User: The target is a SnoaL-like domain-containing protein from Actinomycetes, possibly just one domain of it.

Target sequence: MTETTTRSETPAGHRLGQYVRFWNAPTEQEQLELAAAAFADGVEYRAEIGILSGTQALMDFRNQFVAHLGGAALRLRERPRVHHDRARLRWQILTEDGDGAPFATGTDVLHLDEDGRITSVTAFLDQAPEGFEPAAHH

Starting minibinder: EERRREEEEERRRRLLRRRRLAFYRILADFLAIIAGQSGGDPEVERRVRELRSILENGPPDEVFDEIERIFRRIIERAERRR

Predicted starting complex, target first:
Amino acid sequence: MTETTTRSETPAGHRLGQYVRFWNAPTEQEQLELAAAAFADGVEYRAEIGILSGTQALMDFRNQFVAHLGGAALRLRERPRVHHDRARLRWQILTEDGDGAPFATGTDVLHLDEDGRITSVTAFLDQAPEGFEPAAHH
Amino acid sequence: EERRREEEEERRRRLLRRRRLAFYRILADFLAIIAGQSGGDPEVERRVRELRSILENGPPDEVFDEIERIFRRIIERAERRR
Repeated sequence: MTETTTRSETPAGHRLGQYVRFWNAPTEQEQLELAAAAFADGVEYRAEIGILSGTQALMDFRNQFVAHLGGAALRLRERPRVHHDRARLRWQILTEDGDGAPFATGTDVLHLDEDGRITSVTAFLDQAPEGFEPAAHH
Repeated sequence: EERRREEEEERRRRLLRRRRLAFYRILADFLAIIAGQSGGDPEVERRVRELRSILENGPPDEVFDEIERIFRRIIERAERRR
């Protein structure tokens, strides 16, 4: 055992790792295992344009998202902030053809239940892809 | 020199076009999942299908304004339904 394994033993730290790995998982089997472990039943993904409900919807979205980009990785831009049953992650989406320039960046705020499972994600798009600006009414 | 500059500008233009198109496709898929879950407003479902059809064929640049108009109508309708 090394010192690095003790960080992953905190309930929030472990759950955040599962969340990031869910977005990056290469196989359906891994996605299913990570989703079952990380998300509460009926989890909500609350983006600015709408709300997805349930782990299957998140899996569907995740897979379609990666397919449209021809592969993508979600990477945290900074260390997550956690207090009580809330976590804040600041992320970037990277693609091979971007040469290190992110496709988009954003901020997720996670709500956790008593068992440490994610009950909702509130997602903010911090920087849209270049050339796109959402309408101000949103 | 001049050739390199032209090639770099063209490469960047292609990257930006691909990223805009990918972003619209991602948003359309997101809305399609929402529409399927709603049990659903059939107007939202129809607009989402229309948008996906346009995007699947690789639209020329001049249709991006129409795509944004379609997205705006979908978002406005969803906001009124609460």

How does the binder sit?

Model: All structures and outcomes here are computed, not measured. Binder helix 1 lies across the target, with F23, I26, F30 and I33 against a largely hydrophobic surface that includes target I49, L52, F61, F65, F103 and F132. Binder R12 and R18 form salt bridges with target E130 and D97, and I75 in helix 3 reaches target I49.

User: What happens with L15R, Y24Q and R25E?

Model: Predicted binding is about the same, so the start remains the running best. In helix 1, position 15 goes from packing against target D97 to grazing it, while Q24 and E25 keep their predecessors' contacts with target F132 and H68.

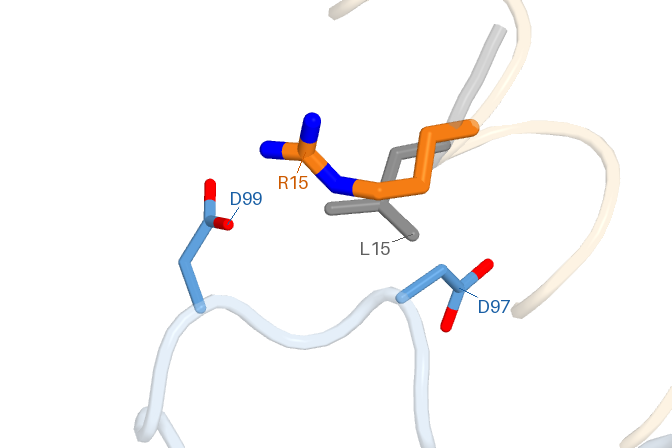
L15R near target D97 and D99, with the old side chain gray, the new one orange and target residues blue. Dashes in these pictures mark polar contacts in a single prediction; the description keeps to bonds found in a majority of the models.

User: And L15F, F23D, L27P and R72A?

Model: This candidate is expected to be a much weaker binder, and has no reliable pose. F23D puts a charge where a ring met target F103, L125, P129 and F132, and L27P puts a helix breaker beside target I49. Either could be responsible, though no mutation is isolated.

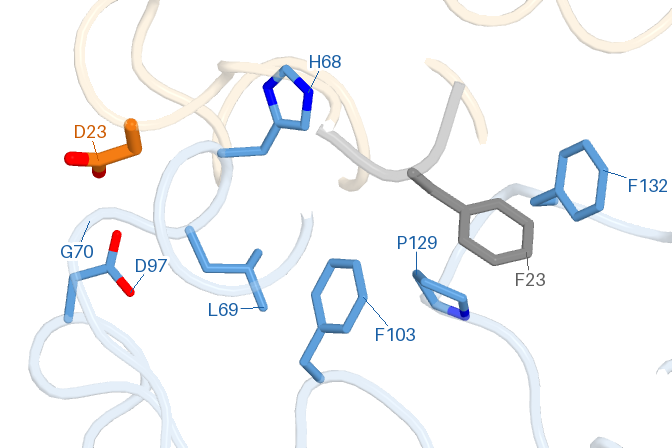
F23D laid onto the earlier pose, with target residues including F103, P129 and F132.

User: What about R12L, I26Y and R72Q?

Model: The modelled interaction gets weaker. Binder I26 fits among target F61, F65, H68, L69 and F103, but tyrosine retains only F61 and F65, perhaps because it is too bulky. R12L also removes the salt bridge to target E130.

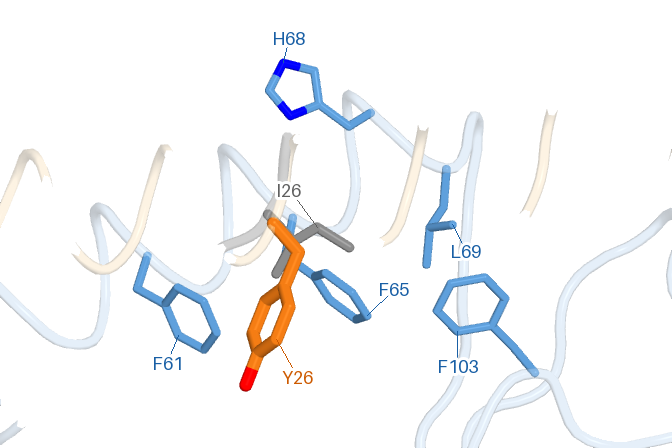
I26Y among target F61, F65, H68, L69 and F103.

User: How do R20L and R25K fare?

Model: Together they are predicted to strengthen binding, and both enter the running best. Binder R20 met target G131; leucine also reaches F132, plausibly a good hydrophobic match. K25 rests against target H68 as arginine did.

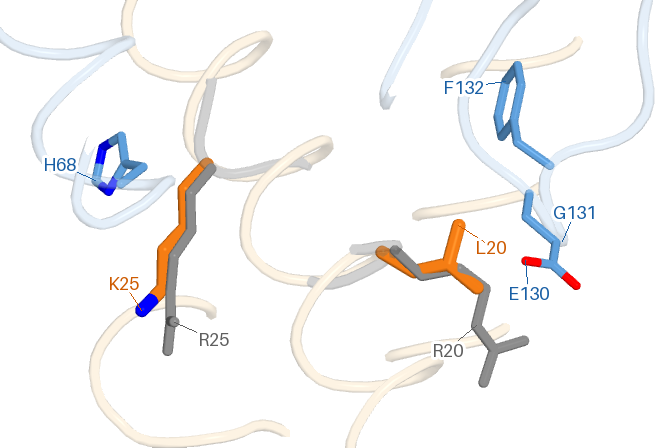
R20L and R25K with target H68, E130, G131 and F132.

User: What do L20P and E79L do?

Model: They are predicted to diminish binding sharply. Binder P20 loses target F132 and probably distorts helix 1. E79L, in helix 3, removes a negative charge near target E48, but any benefit is outweighed.

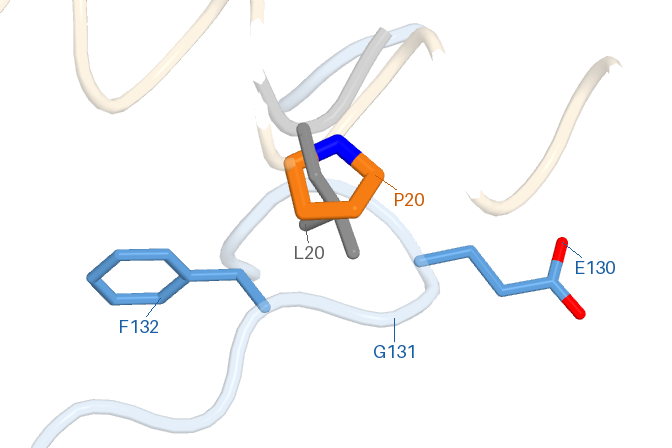
L20P beside target E130, G131 and F132.

User: And L16Y, A22N, F23N and F30L?

Model: By the model, this candidate is far less likely to bind. Binder N23 hydrogen-bonds to the backbone of target E130 but loses F103, L125 and P129, while L30 gives up target Y45, A47, G50 and L52. The pose shifts and binder R18 loses its salt bridge. New polar contacts, including one from Y16, apparently cannot replace the aromatic packing.

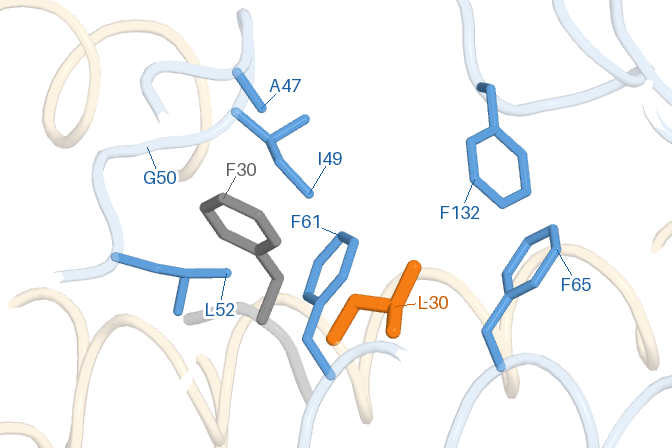
F30L with target residues including I49, L52, F61 and F65.

User: What about A22T, E45S and R72W?

Model: The candidate is expected to be a stronger binder and becomes the running best, with all three mutations. Binder T22 adds target L69 and F103 to alanine's contact with H68. In helix 3, R72 lay against target F132 and E133, whereas tryptophan covers F132, P134 and H137. Both plausibly extend the packing, though their shares are unknown. Binder S45 has no lasting target contact.

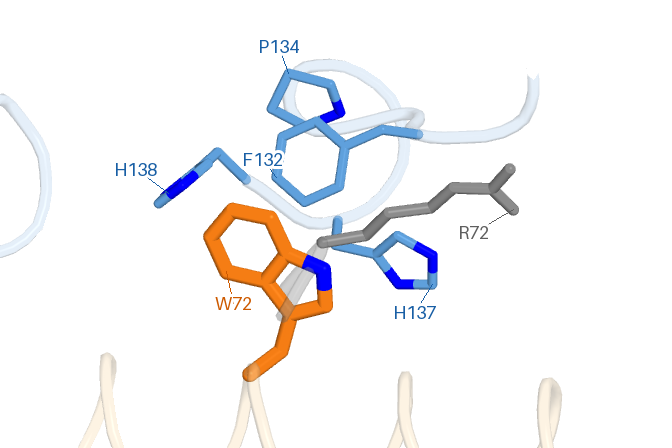
R72W with target F132, P134, H137 and H138, the old binder laid onto the new pose.

User: What comes of E2P and R47L?

Model: Modelled binding hardly changes, and neither is kept. These binder positions, at the start of helix 1 and in helix 2, do not engage the target before or after.

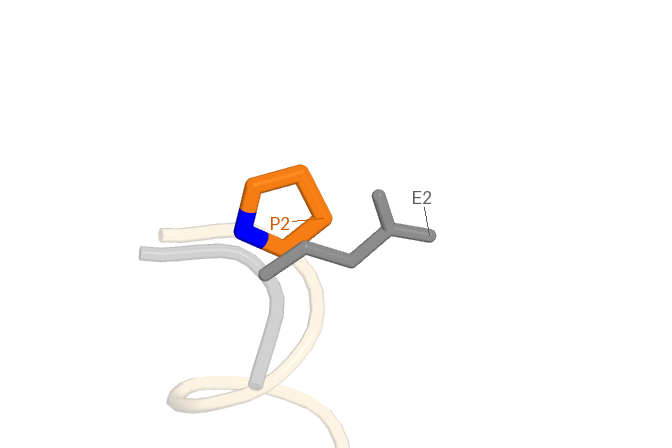
E2P, with no target residue close enough to draw.

User: And R12H with Y24A?

Model: The pair is predicted to weaken binding greatly. Binder A24 loses tyrosine's contact with target F132, and L27 loses that residue too. Since glutamine kept the contact and was tolerated earlier, reach may matter more than aromaticity. Position 12 has no stable contact here with either side chain, but R12H cannot be excluded.

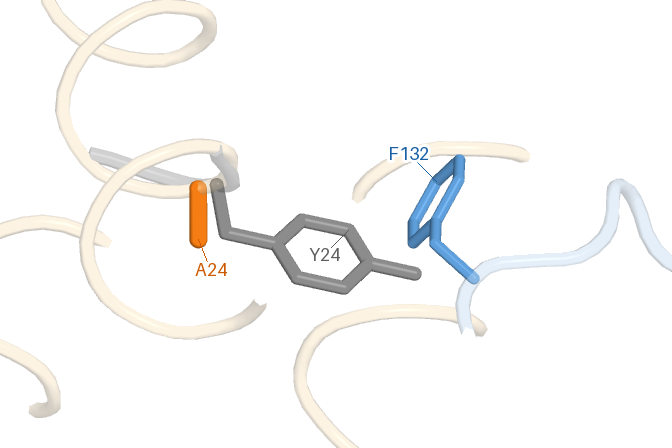
Y24A beside target F132.

User: How about D29S and Q37E?

Model: The predicted interaction is about as strong, so the running best stands. Binder S29 keeps aspartate's hydrogen bond to target H68 and adds one to Q64. In the loop after helix 1, E37 loses glutamine's bond to the backbone of target S53. The effects may offset each other or both be small.

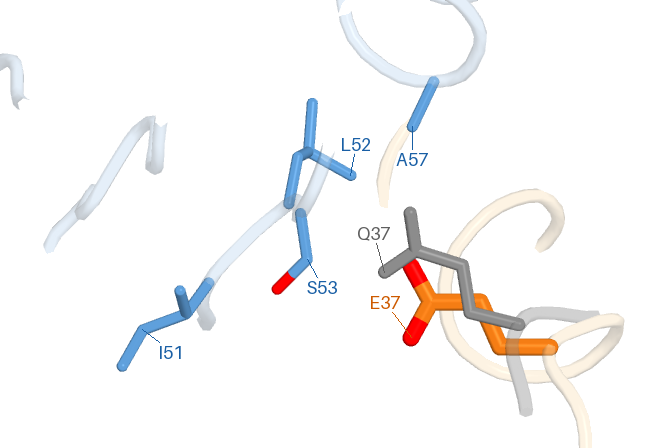
Q37E near target I51, L52, S53 and A57.

User: What happens with R19N, L27K, F30W and E68K?

Model: This candidate is less likely to bind, by the model. Binder K27 keeps target I49 but loses F132, and brings a charge to a hydrophobic patch. N19 and W30 keep their predecessors' partners, and K68 only brushes the target. The cause cannot be pinned to one mutation.

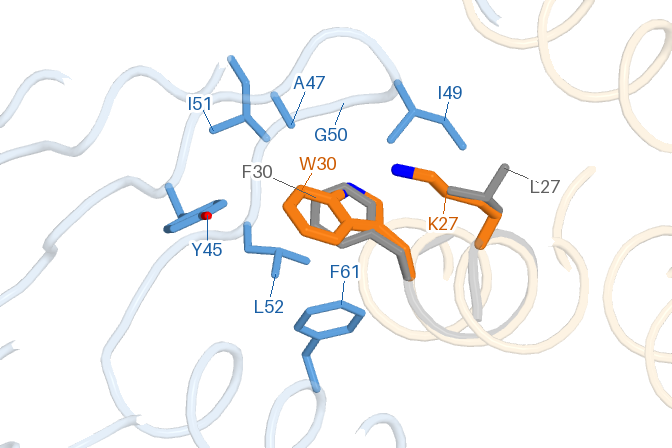
F30W and L27K with target residues including Y45, I49, L52 and F61.

User: And F30W with E76Y?

Model: Modelled binding gets weaker. Binder W30 meets the same target residues as phenylalanine, but neighbouring L31 loses target I49, and Y76 makes no lasting contact. Both candidates with W30 fall behind, suggesting the larger ring fits less well, although it is never tested alone.

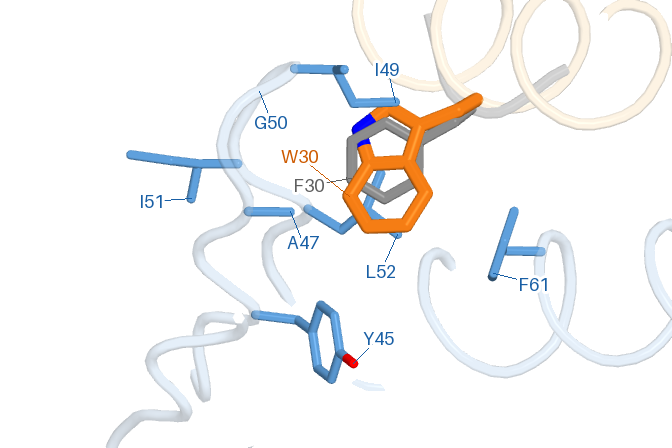
F30W among target Y45, A47, I49, G50, I51, L52 and F61.

User: What about R12Y, L16R, I26W and W72L?

Model: These are predicted to diminish binding. Binder Y12 and R16 gain polar bonds to target E130, but W26 trades target H68, L69 and F103 for I93, and L72 loses target F132. The result echoes I26Y, hinting that large rings suit position 26 poorly.

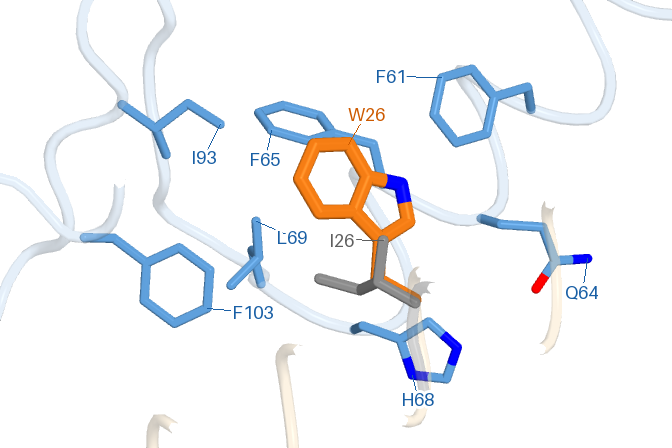
I26W with target residues including F61, F65, I93 and F103.

User: How do A28L, I34V, I75V and E76D fare?

Model: They are predicted to boost binding, and all four join the running best. Binder V34 keeps target G50 but releases I51 and L52, which binder Q37 now engages. V75 still meets target I49, and binder W72 reaches it too. L28 and D76 have no stable contacts. The smaller valines may let neighbours settle closer, but no mutation can be credited individually.

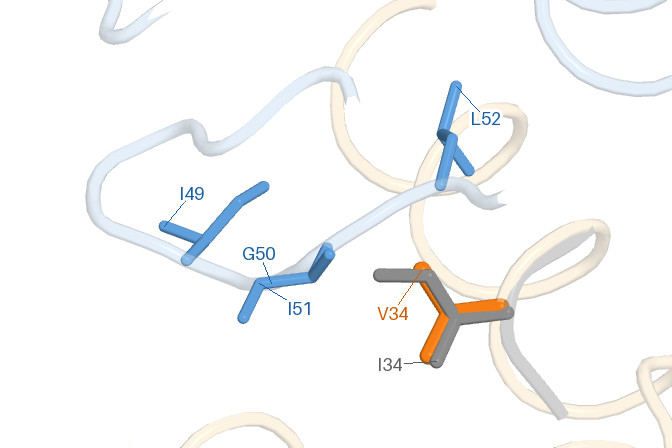
I34V beside target I49, G50, I51 and L52.

User: And D29S, R52Q and R81L?

Model: Expected binding stays about level, and none is carried forward. Binder S29 again hydrogen-bonds to target Q64 and H68, so aspartate's charge seems unnecessary. Binder positions 52 and 81 stay clear of the target.

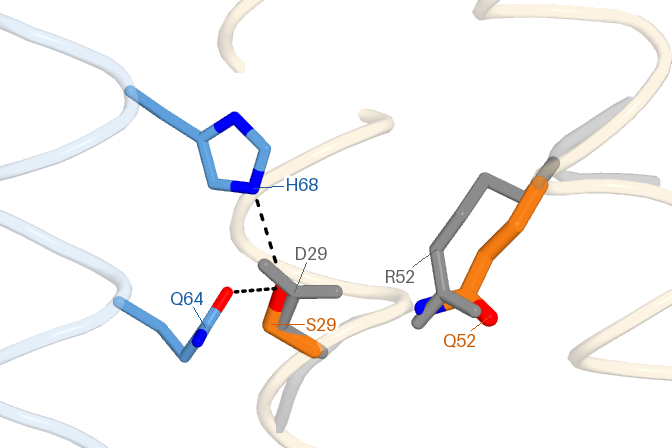
D29S and R52Q, with target Q64 and H68.

User: What do L16A and D65A do?

Model: They leave predicted binding essentially unchanged and are not kept. Binder A16 still touches target E130, so leucine's bulk seems dispensable. Binder position 65, in helix 3, makes no lasting contact.

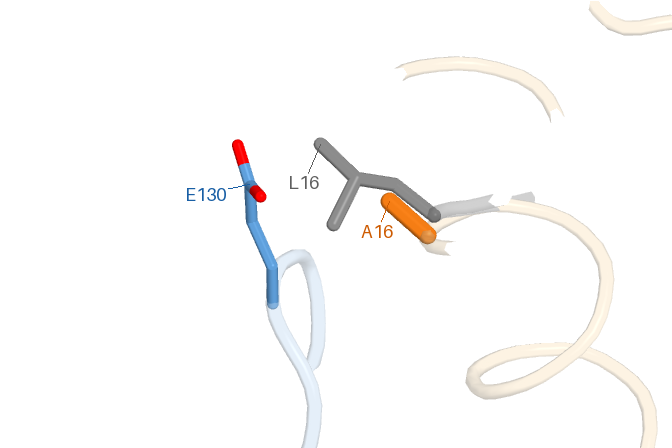
L16A beside target E130.

User: What about R4P, L27G and G58E?

Model: The candidate is expected to bind about as well, leaving the running best in place. Binder G27 loses target F132 and only grazes I49, while P4 and E58 lie outside the interface. Leucine's packing thus appears expendable here; if position 27 contributed to the earlier losses, proline's helix disruption and lysine's charge are likelier reasons.

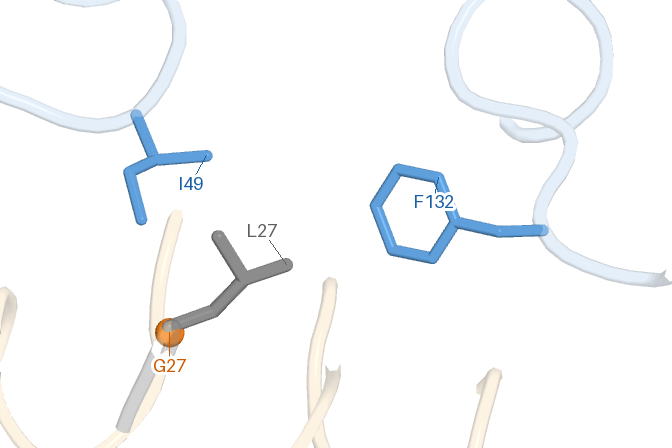
L27G near target I49 and F132.

User: And S38L with V48I?

Model: The modelled interaction is much the same, and neither is adopted. Neither binder position, in the loop or helix 2, engages the target, although nearby Q37 shifts from target I51 and L52 toward S53.

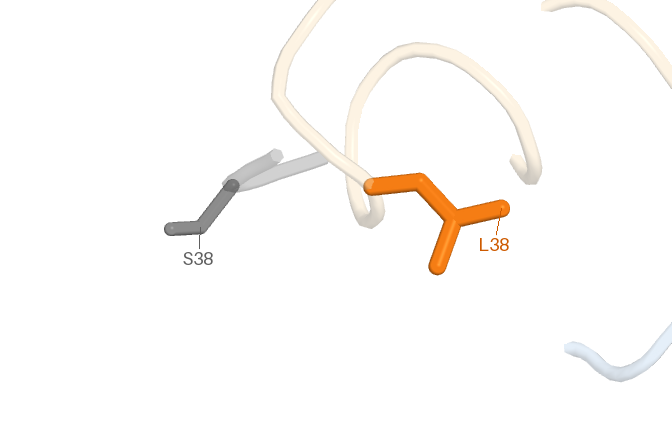
S38L with the old binder laid onto the new pose and no target residue close enough to draw.

User: Which design is best overall?

Model: The one carrying R20L, A22T, R25K, A28L, I34V, E45S, R72W, I75V and E76D. It is expected to be a much stronger binder than the start, and its interface is predicted with confidence.

Final sequence: EERRREEEEERRRRLLRRRLLTFYKILLDFLAIVAGQSGGDPEVSRRVRELRSILENGPPDEVFDEIERIFWRIVDRAERRR

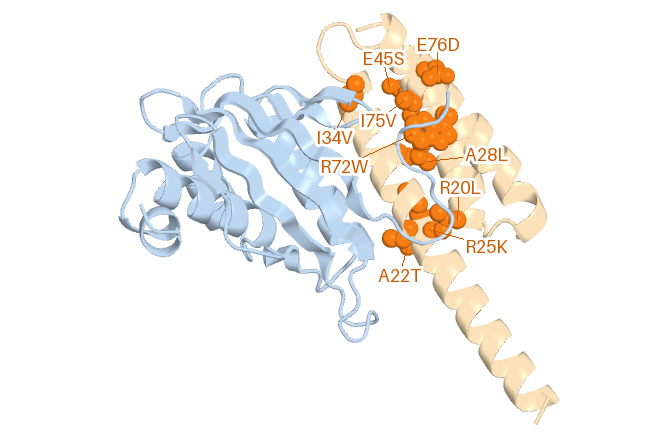
The final complex, target pale blue and binder pale orange, with side chains that differ from the start as orange spheres.

User: What does this target want from a binder?

Model: The predictions favor a continuous hydrophobic face on an intact helix 1. At its centre are binder F23 against target F103, L125 and F132; I26 among target F61, F65 and L69; and F30 against target Y45, I49 and L52, with I33 alongside.

Around these, they favor covering target F132 with binder L20, W72 and a side chain at 24 long enough to reach it. T22 near target H68 and F103, and compact valines at 34 and 75, also belong to candidates with stronger predicted binding. At the edges, binder position 29 accepts a small hydrogen-bonding residue, and R18 pairs with target D97.

They disfavor proline in the contacting stretch of helix 1, polar residues at 23, large rings at 26, leucine or tryptophan at 30, and alanine at 24. Every replacement of binder R12 also comes with weaker predicted binding, so keeping it is prudent. Because the mutations come in groups, all these preferences are inferences.